# An antibody Fv against the basic loop of Gar1

An arginine, directly after a glycine and at the head of a run of positively charged residues, was the landmark of this site. It lay in a loop of Gar1, an H/ACA RNA-protein complex protein from a Hadesarchaea archaeon. The binder was an antibody Fv. Every structure and binding outcome described here was predicted by computer, and none was measured.

Target sequence: MKILGKVLHKGSKGLIIKCTFVPKLGKPVFDGRKRRVGEISDIFGPTTEPYAVIKTASEIDPSNLLGSTIYYEEEGVEKRRK

Starting Fv: VH: EVQLQESGPSLVKPSQTLSLTCSVTGDSVTNDAWSWIRKFPGNKLEYMGYIDLDGKTYYHPSLKSRISITRDTSKNQYYLQLNSVTTEDTATYYCASSLLSVWGAGTTVTVSS VL: DIVLTQSPATLSVTPGDSVSLSCRASQSVGSFLHWYQQKSHESPRLLIKYASTLESGIPSRFSGSGSGTDFTLSINSVETEDFGMYFCQQDYSTSYTFGGGTKLEIK

Predicted structure:
């Protein structure tokens, strides 16, 4: 898991995150408990300062995620030798 | 592959502190949220608490005054402390990853005079 | 605390039978409900995550359904290695809880 970024605020289409890297659309995102709390629904801004919109899972109150760290599952969490 | 192994005493006297270690291999202790669970005689499971990706802790309210969960990134371990134990704390203790997807083998702790 | 009530407490079946195990939550947990198997002298094993997603390496005869308060674990054509305890667990709240379990035993 790597840090996608902190939730800045609630936008009209979902939560807004200033990202530490450019994520992929549709990928799931996770909270500090490593629960799946939503998915990336949009990406905007320059490649040097990317932002993402998170569509939260329906059972999650988006306001509970404000200011929290959002995690992104990186490729090959456990690197295989072969 | 992630593997978990509990270690610590098998016998603790009442009023003492139970201290257990979970050794994590195959991943960094900072890459997941880590849990402690216990199974009482009679097959009842109790979730004790977790330490999350940010290092923040949650403790079950019934244990909150007695429990501490910490981690050590240099040793790749996380720990359970349970203060002021009684015979009611006799159980098999498990460490587990997030979603409780990977479990340790469990360690049986008996609290007895 | 969110109480998870599993039924039946014991289910006696012959290998080859298909079965359903119930877990009912005292309040909605959305899809944050997970199923575990525990055989004698073993640690629990995750079977189903998020109500219906099969964990990698788990046989396809296991499936999960439901959302909110009513959840079902189904085993299509029980095999001899499937006998043991089954638990549901919720992580919707920070106070994670387990159900009391269902024992699946040979008839």
């Amino acid at each position: 898991m790597k840090i996608l970024g902190k939730v800045l605020h609630k936008g009209s289409k979902g939560l807004i995150i200033k990202c530490t890297f450019v994520p992929k659309l549709g990928k799931p995102v996770f909270d500090g408990r490593k629960r799946r709390v939503g998915e990336i629904s949009d990406i905007f801004g320059p490649t040097t300062e990317p932002y993402a919109v998170i569509k939260t899972a329906s059972e999650i109150d988006p306001s509970n995620l404000l200011g929290s760290t959002i995690y992104y599952e990186e490729e090959g969490v456990e690197k295989r030798r072969k | 592959e992630v593997q978990l192994q509990e270690s610590g005493p098998s016998l603790v006297k009442p009023s003492q502190t139970l201290s257990l270690t979970c050794s994590v291999t195959g991943d960094s202790v900072t890459n997941d949220a880590w849990s402690w669970i216990r199974k009482f005689p009679g097959n009842k499971l109790e979730y004790m608490g977790y330490i999350d990706l940010d290092g923040k802790t949650y403790y079950h309210p019934s244990l909150k005054s007695r429990i501490s969960i910490t981690r050590d990134t240099s040793k790749n371990q996380y720990y359970l402390q349970l203060n002021s134990v009684t015979t009611e704390d006799t159980a098999t203790y498990y460490c587990a990853s997030s979603l409780l997807s990977v479990w340790g083998a469990g360690t049986t702790v008996t609290v007895s005079s | 605390d969110i109480v998870l009530t599993q039924s039946p407490a014991t289910l006696s079946v012959t290998p080859g039978d298909s079965v359903s195990l119930s877990c009912r939550a005292s309040q909605s947990v959305g899809s944050f409900l997970h199923w575990y198997q525990q055989k004698s002298h073993e640690s629990p094993r995750l079977l189903i995550k998020y109500a219906s997603t099969l964990e990698s390496g788990i046989p396809s005869r296991f499936s999960g359904s439901g959302s909110g308060t009513d959840f079902t674990l189904s085993i299509n054509s029980v095999e001899t290695e499937d006998f043991g305890m089954y638990f549901c667990q919720q992580d919707y709240s920070t106070s994670y809880t387990f159900g009391g379990g269902t024992k699946l035993e040979i008839k």

Heavy- and light-chain residues carry the prefixes H: and L:, with sequential numbering along each chain, and unprefixed residues belong to the target. The landmark was Arg33, in the stretch Gly32, Arg33, Lys34, Arg35, Arg36. A script chose the replacements and applied them to the incumbent, the best design up to that point.

## The pocket around Gly32 and Arg33

The first variant was H:Ala33Asn + H:Leu53Val + L:Tyr96Ala. H:Ala33 and L:Tyr96 had rested against Arg33, while H:Leu53 lay on Gly32 and Tyr71 and shared a main-chain hydrogen bond with Gly32. The predicted grip on the target loosened drastically. No reliable binding geometry emerged. Shrinking the leucine and tyrosine may have hollowed out the pocket, but no single replacement could be blamed.

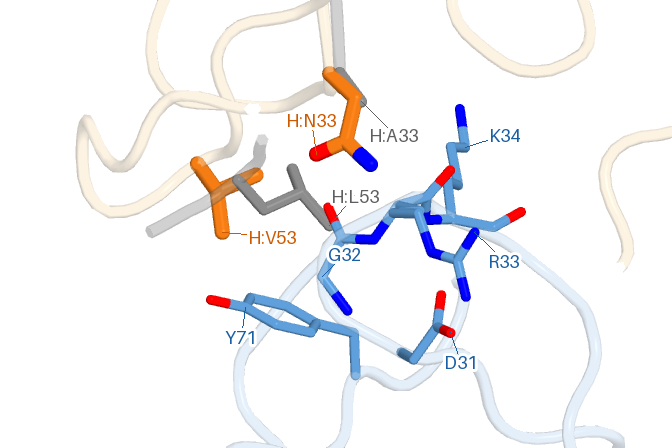
H:Leu53Val and H:Ala33Asn laid onto the earlier pose near Gly32, Arg33 and Tyr71, with old side chains in gray, new ones in orange and target residues in blue. Each close-up shows one of several predicted models, with close polar atoms joined by dashes; the text follows the consensus of the predictions, so the two can differ.

H:Ala33Ser + H:Leu53Ala + L:Tyr96Trp changed the same residues around Gly32, Arg33 and Tyr71. The computed verdict on binding was strongly unfavorable. The complex again could not be placed with confidence. Alanine offered little to cover Tyr71, and tryptophan might have crowded Arg33, though neither idea was tested alone.

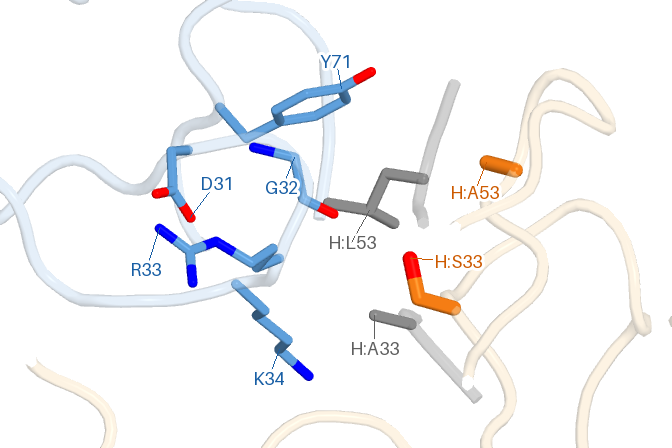
H:Leu53Ala and H:Ala33Ser laid onto the earlier pose beside Gly32, Arg33 and Tyr71.

## The Lys34 flank and the light-chain edge

In H:Asn31Tyr + H:Ser98Asp + L:Tyr50Thr, the asparagine had grazed Met1 and Lys34, the serine had leaned on Lys34, and the tyrosine had lain against Arg36 and hydrogen-bonded to its backbone. Predicted affinity fell far below the incumbent's. The pose was too uncertain to read. Threonine probably lacked the tyrosine's reach, and an extra acid near Lys34 did not rescue the combination.

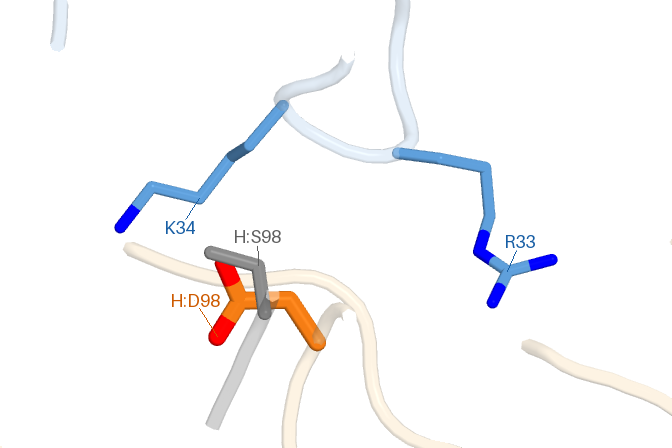
H:Ser98Asp with Arg33 and Lys34.

L:Ser56Asp altered a CDR-L2 residue that had no persistent contact with Gar1. The modelled grip neither tightened nor loosened appreciably, and the serine stayed. The aspartate found no partner either, suggesting that negative charge achieved little merely by being near a basic surface.

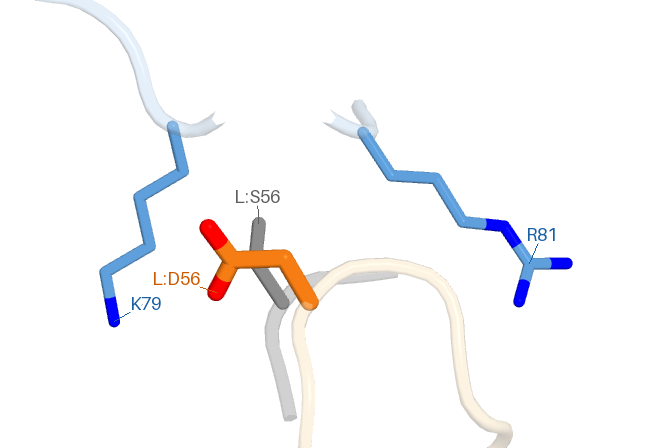
L:Ser56Asp with Lys79 and Arg81.

L:Glu55Leu + L:Asp91Ser removed two acids. The glutamate had made no steady contact, whereas L:Asp91 had pressed against Arg35 and used its backbone to hydrogen-bond to Arg33 and Arg35. The predicted verdict was unfavorable. No dependable pose was found. Losing a negative charge beside the arginines was a plausible cause, although the glutamate could have mattered indirectly.

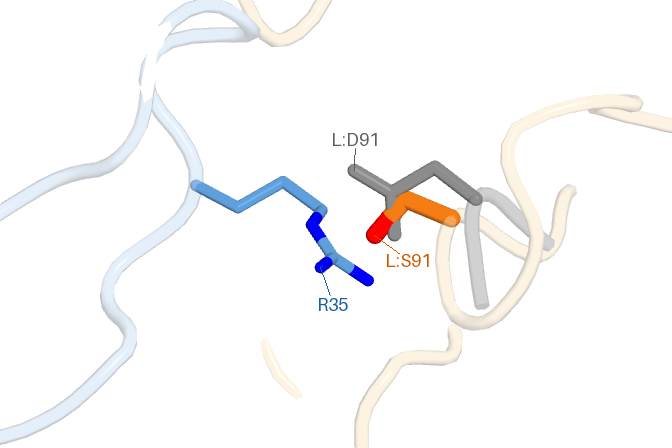
L:Asp91Ser laid onto the earlier pose beside Arg35.

## The CDR3 loops and their neighbors

L:Tyr96His replaced only the CDR-L3 ring that had lain against Arg33. Predicted affinity increased, and this variant became the incumbent. The histidine formed a hydrogen bond with Arg33. A smaller polar side chain probably fitted beside the arginine more comfortably than tyrosine had.

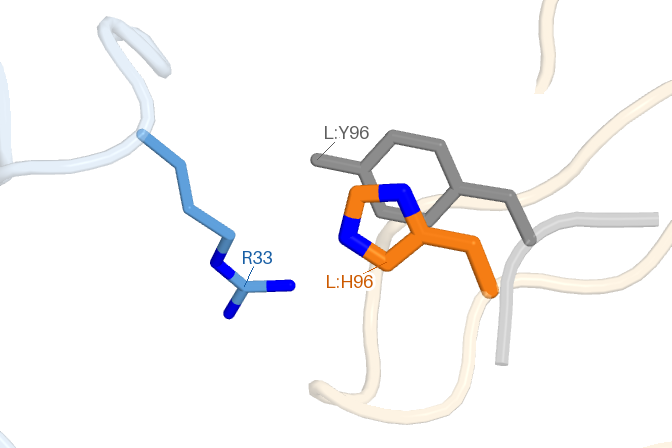
L:Tyr96His beside Arg33.

H:Thr57Ile + H:Ser101Asp changed residues in CDR-H2 and CDR-H3, neither of which had touched the target consistently. The computed grip stayed about the same, and the pair was not adopted. The isoleucine remained out of contact, while the aspartate met Arg81 in a salt bridge. An exposed ion pair with the target's tail may barely have repaid the cost of displacing water.

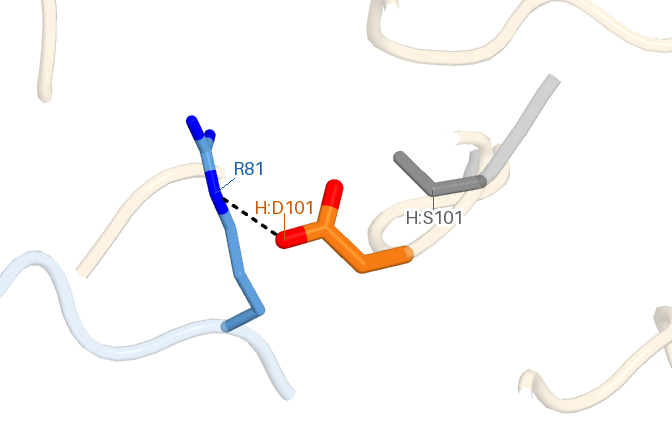
H:Ser101Asp with Arg81.

H:Ser98Gly + L:Phe32Leu trimmed a serine that had rested on Lys34 and a phenylalanine that had covered Arg35, Glu59 and Ile60. The predicted verdict was favorable, and both replacements were carried forward. The glycine's backbone hydrogen-bonded to Arg33, while the leucine only brushed Arg35 and Glu59. H:Leu99 now met Arg33 and Arg35, and the H:Asn31 backbone bonded to Lys34. In exchange, H:Asp32 lost its salt bridge with Lys34, and the hydrogen bonds from L:Tyr50 to the Arg36 backbone and from the L:Asp91 backbone to Arg33 disappeared. Less bulk may have let the basic loop settle differently, but the credit belonged to the pair.

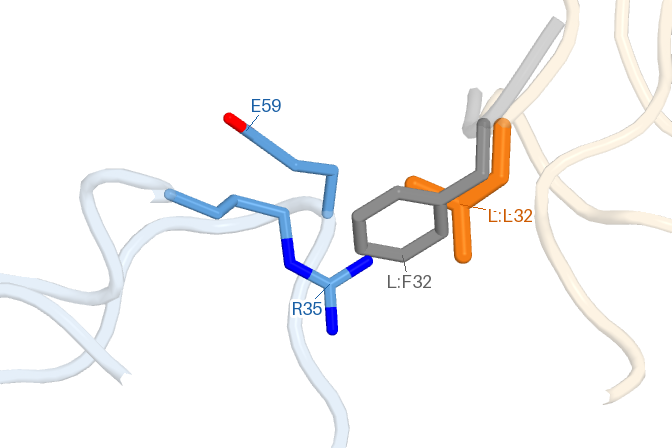
L:Phe32Leu near Arg35 and Glu59, with the old binder laid onto the new pose.

Next came H:Asp27Val + H:Asn31Asp + L:Asp91Gly. H:Asp27 had skimmed Lys34, H:Asn31 had bonded to it through the main chain, and L:Asp91 by now formed salt bridges with Arg33 and Arg35. Predicted affinity decreased sharply. The model gave no trustworthy arrangement. Removing the arginines' counter-charge was a likely contributor, entangled with the heavy-chain changes.

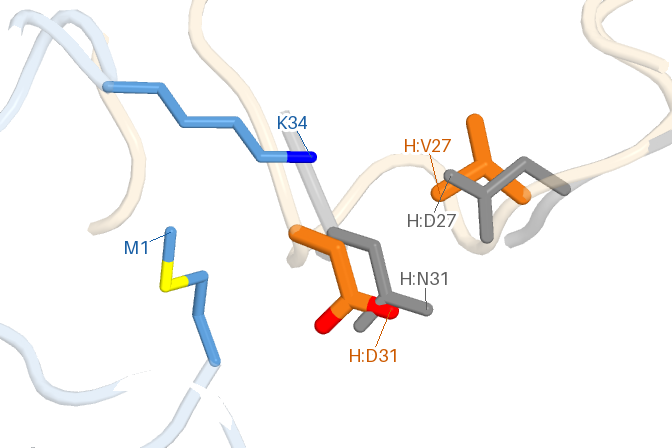
H:Asn31Asp and H:Asp27Val laid onto the earlier pose near Met1 and Lys34.

## The heavy-chain face

H:Ala33Val + H:Thr57Ile + H:Ser101Asp enlarged the alanine against Arg33 and revisited the threonine and serine, both still without steady contacts. The modelled grip tightened, and this variant took over as incumbent. The valine touched both Arg33 and Lys34, the aspartate grazed Arg80, and the isoleucine stayed clear. The pose shifted, bringing H:Asp52 and H:Tyr58 against Arg33. H:Asp32 regained its salt bridge with Lys34, although that lysine lost its packing against H:Asp32 and H:Leu53 and its bond to H:Asn31.

Valine plausibly filled space along the nonpolar stems of the basic side chains. The other two replacements had been neutral together, but in an earlier incumbent, so the valine's role remained an inference.

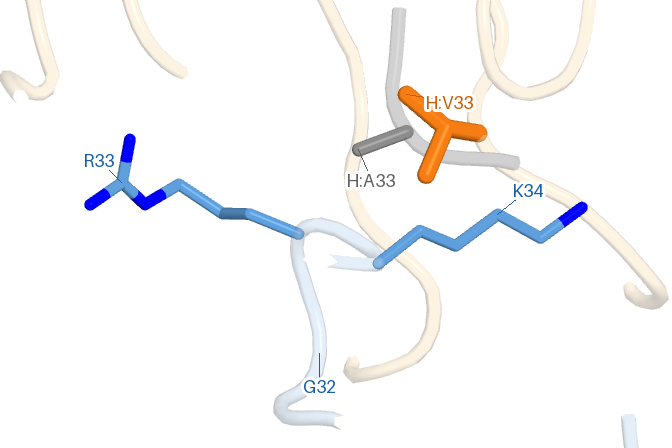
H:Ala33Val with Gly32, Arg33 and Lys34.

H:Asp101Gln removed the charge from the residue that had grazed Arg80. The computed verdict was neutral, and the aspartate was retained. Glutamine made only glancing contacts with Lys34, Lys79 and Arg81, so this position appeared not to need an acid.

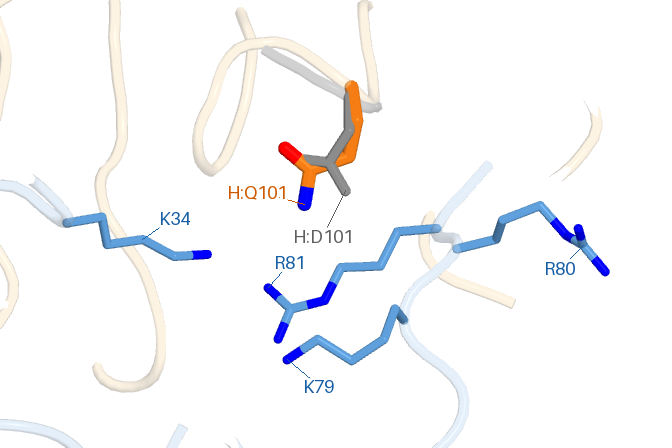
H:Asp101Gln with Lys34, Lys79, Arg80 and Arg81.

In H:Asp52Leu + H:Leu53Ile + L:Tyr50Ser, the aspartate had lain against Gly32 and Arg33, and the leucine had held Gly32 and Tyr71. The tyrosine had spanned Phe30, Arg35 and Arg36 while hydrogen-bonding to the Lys34 backbone. Predicted affinity dropped steeply. No convincing pose remained. The variant gave up an acid beside Arg33, a broad aromatic surface and the leucine's shape, any of which could have mattered.

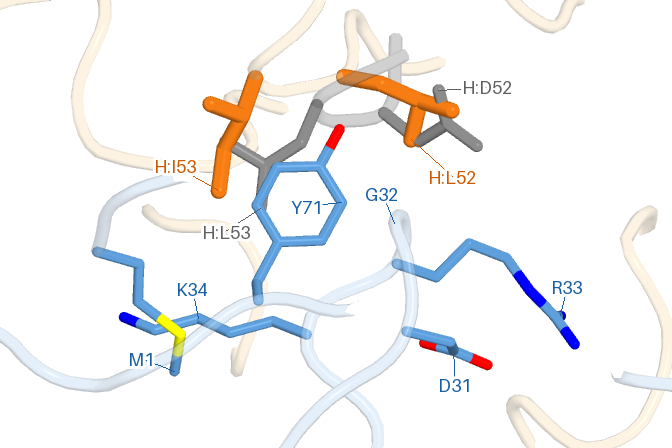
H:Leu53Ile and H:Asp52Leu near Gly32, Arg33, Lys34 and Tyr71.

## The cleft between the chains

L:Asp91Gln was a lone replacement of a residue whose backbone had hydrogen-bonded to Arg33. The predicted grip loosened greatly. The complex could no longer be modelled with confidence. Glutamine could have offered the same main-chain bond, so that contact did not explain the loss. A short, negative side chain near the arginines was probably needed, consistent with the earlier variants containing serine or glycine here.

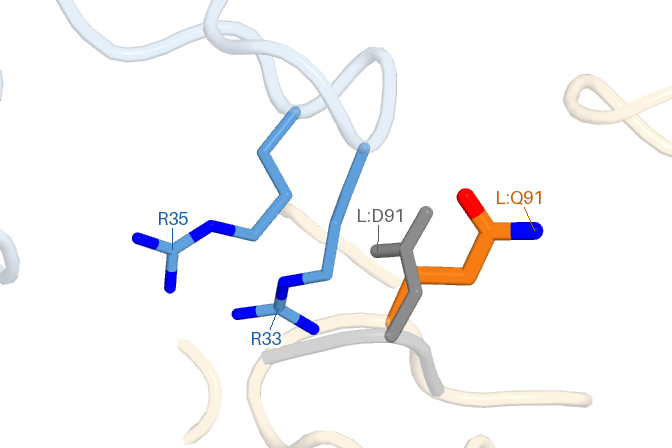
L:Asp91Gln laid onto the earlier pose beside Arg33 and Arg35.

H:Leu99Gly removed a CDR-H3 side chain that had only brushed Lys34. The computed verdict was unfavorable. Glycine still brushed the lysine, but H:Val33 lost its contact with Lys34, and L:Tyr50 let go of Phe30 and the Lys34 backbone. The leucine seemed to brace its neighbors, or to keep the loop from becoming too flexible.

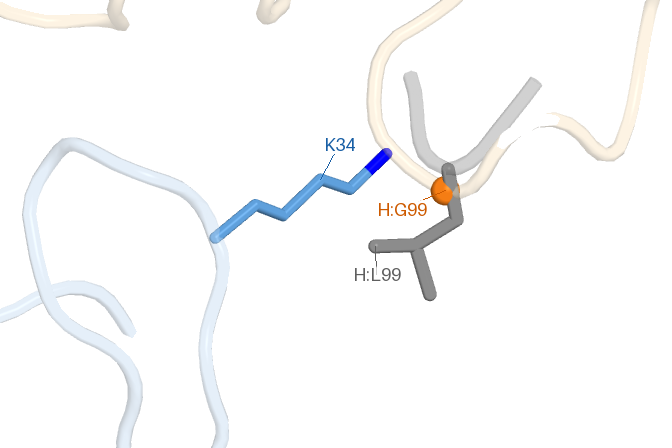
H:Leu99Gly beside Lys34.

L:His96Gln exchanged the histidine that had hydrogen-bonded to Arg33. Predicted affinity roughly matched the incumbent's, and histidine stayed. Glutamine made no lasting contact, so the bond looked dispensable in this pose. The earlier gain may have owed more to shedding tyrosine's bulk.

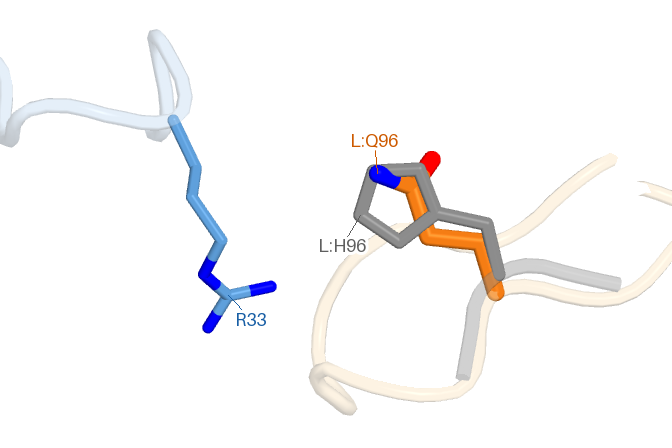
L:His96Gln beside Arg33.

## The rim of the interface

H:Ser97Glu replaced a serine that had hydrogen-bonded to Arg80. The modelled grip was essentially unchanged, and the serine was kept. Glutamate formed a salt bridge with Arg80, H:Leu53 reached Lys34, and L:Ser43 hydrogen-bonded to Lys82. As with Arg81, added pairing with the tail brought no evident benefit, perhaps because that segment was exposed and mobile.

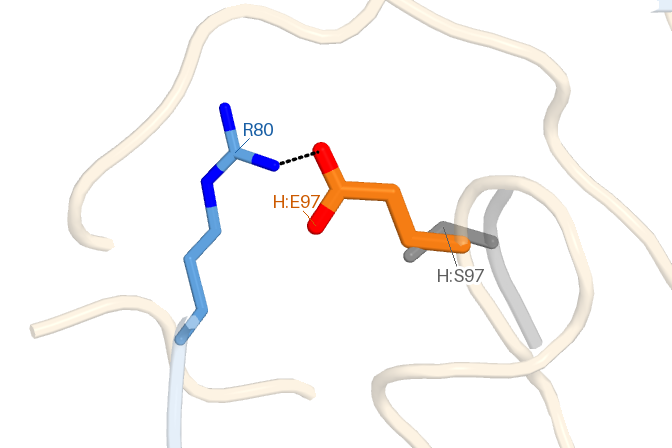
H:Ser97Glu with Arg80.

In H:Asp54Leu + H:Gly98Leu + L:Leu32Ile, the aspartate had hydrogen-bonded to Tyr71, the glycine had skimmed Lys34, and the leucine had rested on Arg35. The predicted verdict was unfavorable. H:Leu54 merely grazed Thr69 and Tyr71, and H:Leu98 found no steady partner. L:Ile32 still met Arg35, but L:Tyr50 no longer did. The lost hydrogen bond, extra bulk in CDR-H3 or the disturbed Arg35 packing could each have contributed.

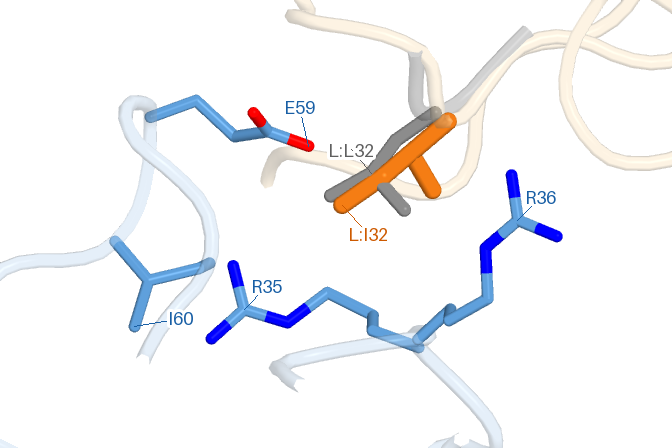
L:Leu32Ile with Arg35, Arg36, Glu59 and Ile60.

L:Thr53Ser removed a methyl group from a residue in faint contact with Arg36. Predicted affinity stayed about level, and the threonine remained. Serine touched Arg36 just as lightly, suggesting that the methyl did little.

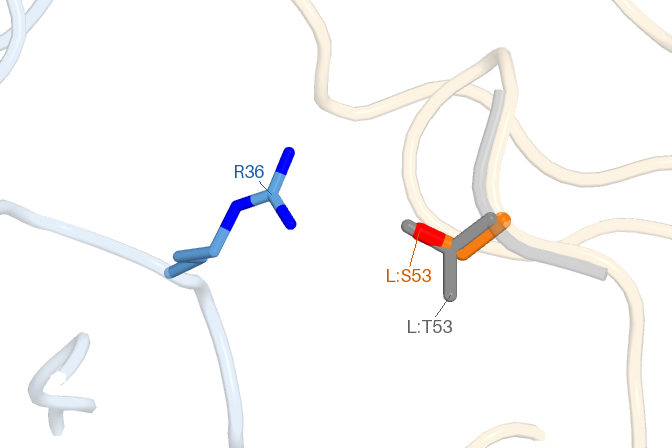
L:Thr53Ser beside Arg36.

## The assembled interface

The best design overall carried H:Ala33Val + H:Thr57Ile + H:Ser98Gly + H:Ser101Asp + L:Phe32Leu + L:Tyr96His. It was predicted to bind far better than the starting Fv, with a confidently modelled interface.

Final Fv: VH: EVQLQESGPSLVKPSQTLSLTCSVTGDSVTNDVWSWIRKFPGNKLEYMGYIDLDGKIYYHPSLKSRISITRDTSKNQYYLQLNSVTTEDTATYYCASGLLDVWGAGTTVTVSS VL: DIVLTQSPATLSVTPGDSVSLSCRASQSVGSLLHWYQQKSHESPRLLIKYASTLESGIPSRFSGSGSGTDFTLSINSVETEDFGMYFCQQDYSTSHTFGGGTKLEIK

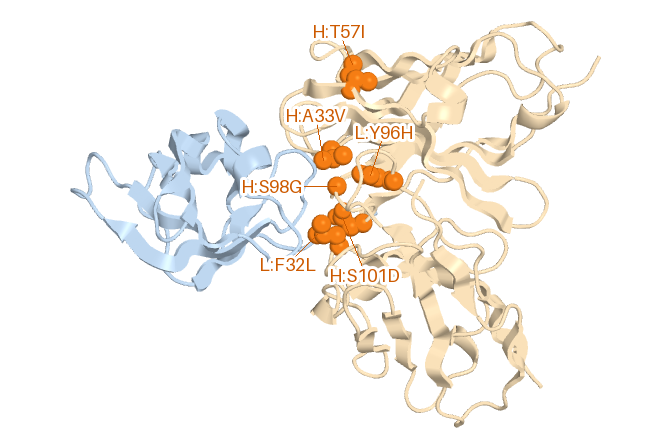
The whole final complex, with Gar1 in pale blue, the Fv in pale orange and side chains that differ from the start as orange spheres.

The predictions favored a binder that enclosed Arg33 and supported the basic residues following it. Aspartate at L:91 was the clearest requirement. H:Val33, H:Tyr50, H:Asp52 and H:Tyr58 lined the arginine, CDR-L3 supplied backbone hydrogen bonds, and a medium-sized polar residue, histidine or glutamine, suited L:96. Glycine at H:98 and leucine at L:32 were favored as a pair, while H:99 did better with leucine than glycine despite little direct contact.

On the flanks, the favored design kept H:Leu53 against Gly32 and Tyr71, H:Asp54 bonded to Tyr71, H:Asp32 paired with Lys34 and Arg80, and the L:Tyr50 ring across Phe30, Arg35 and Arg36. Every variant that altered H:53, H:54 or L:50 was predicted to bind worse, though always with other replacements present.

The predictions argued against neutralizing L:91 or stripping side chains that supported the cleft, and they gave no clear reward for extra acids at the rim. They favored negative charge at the central arginines, with close nonpolar packing along the arginine and lysine stems.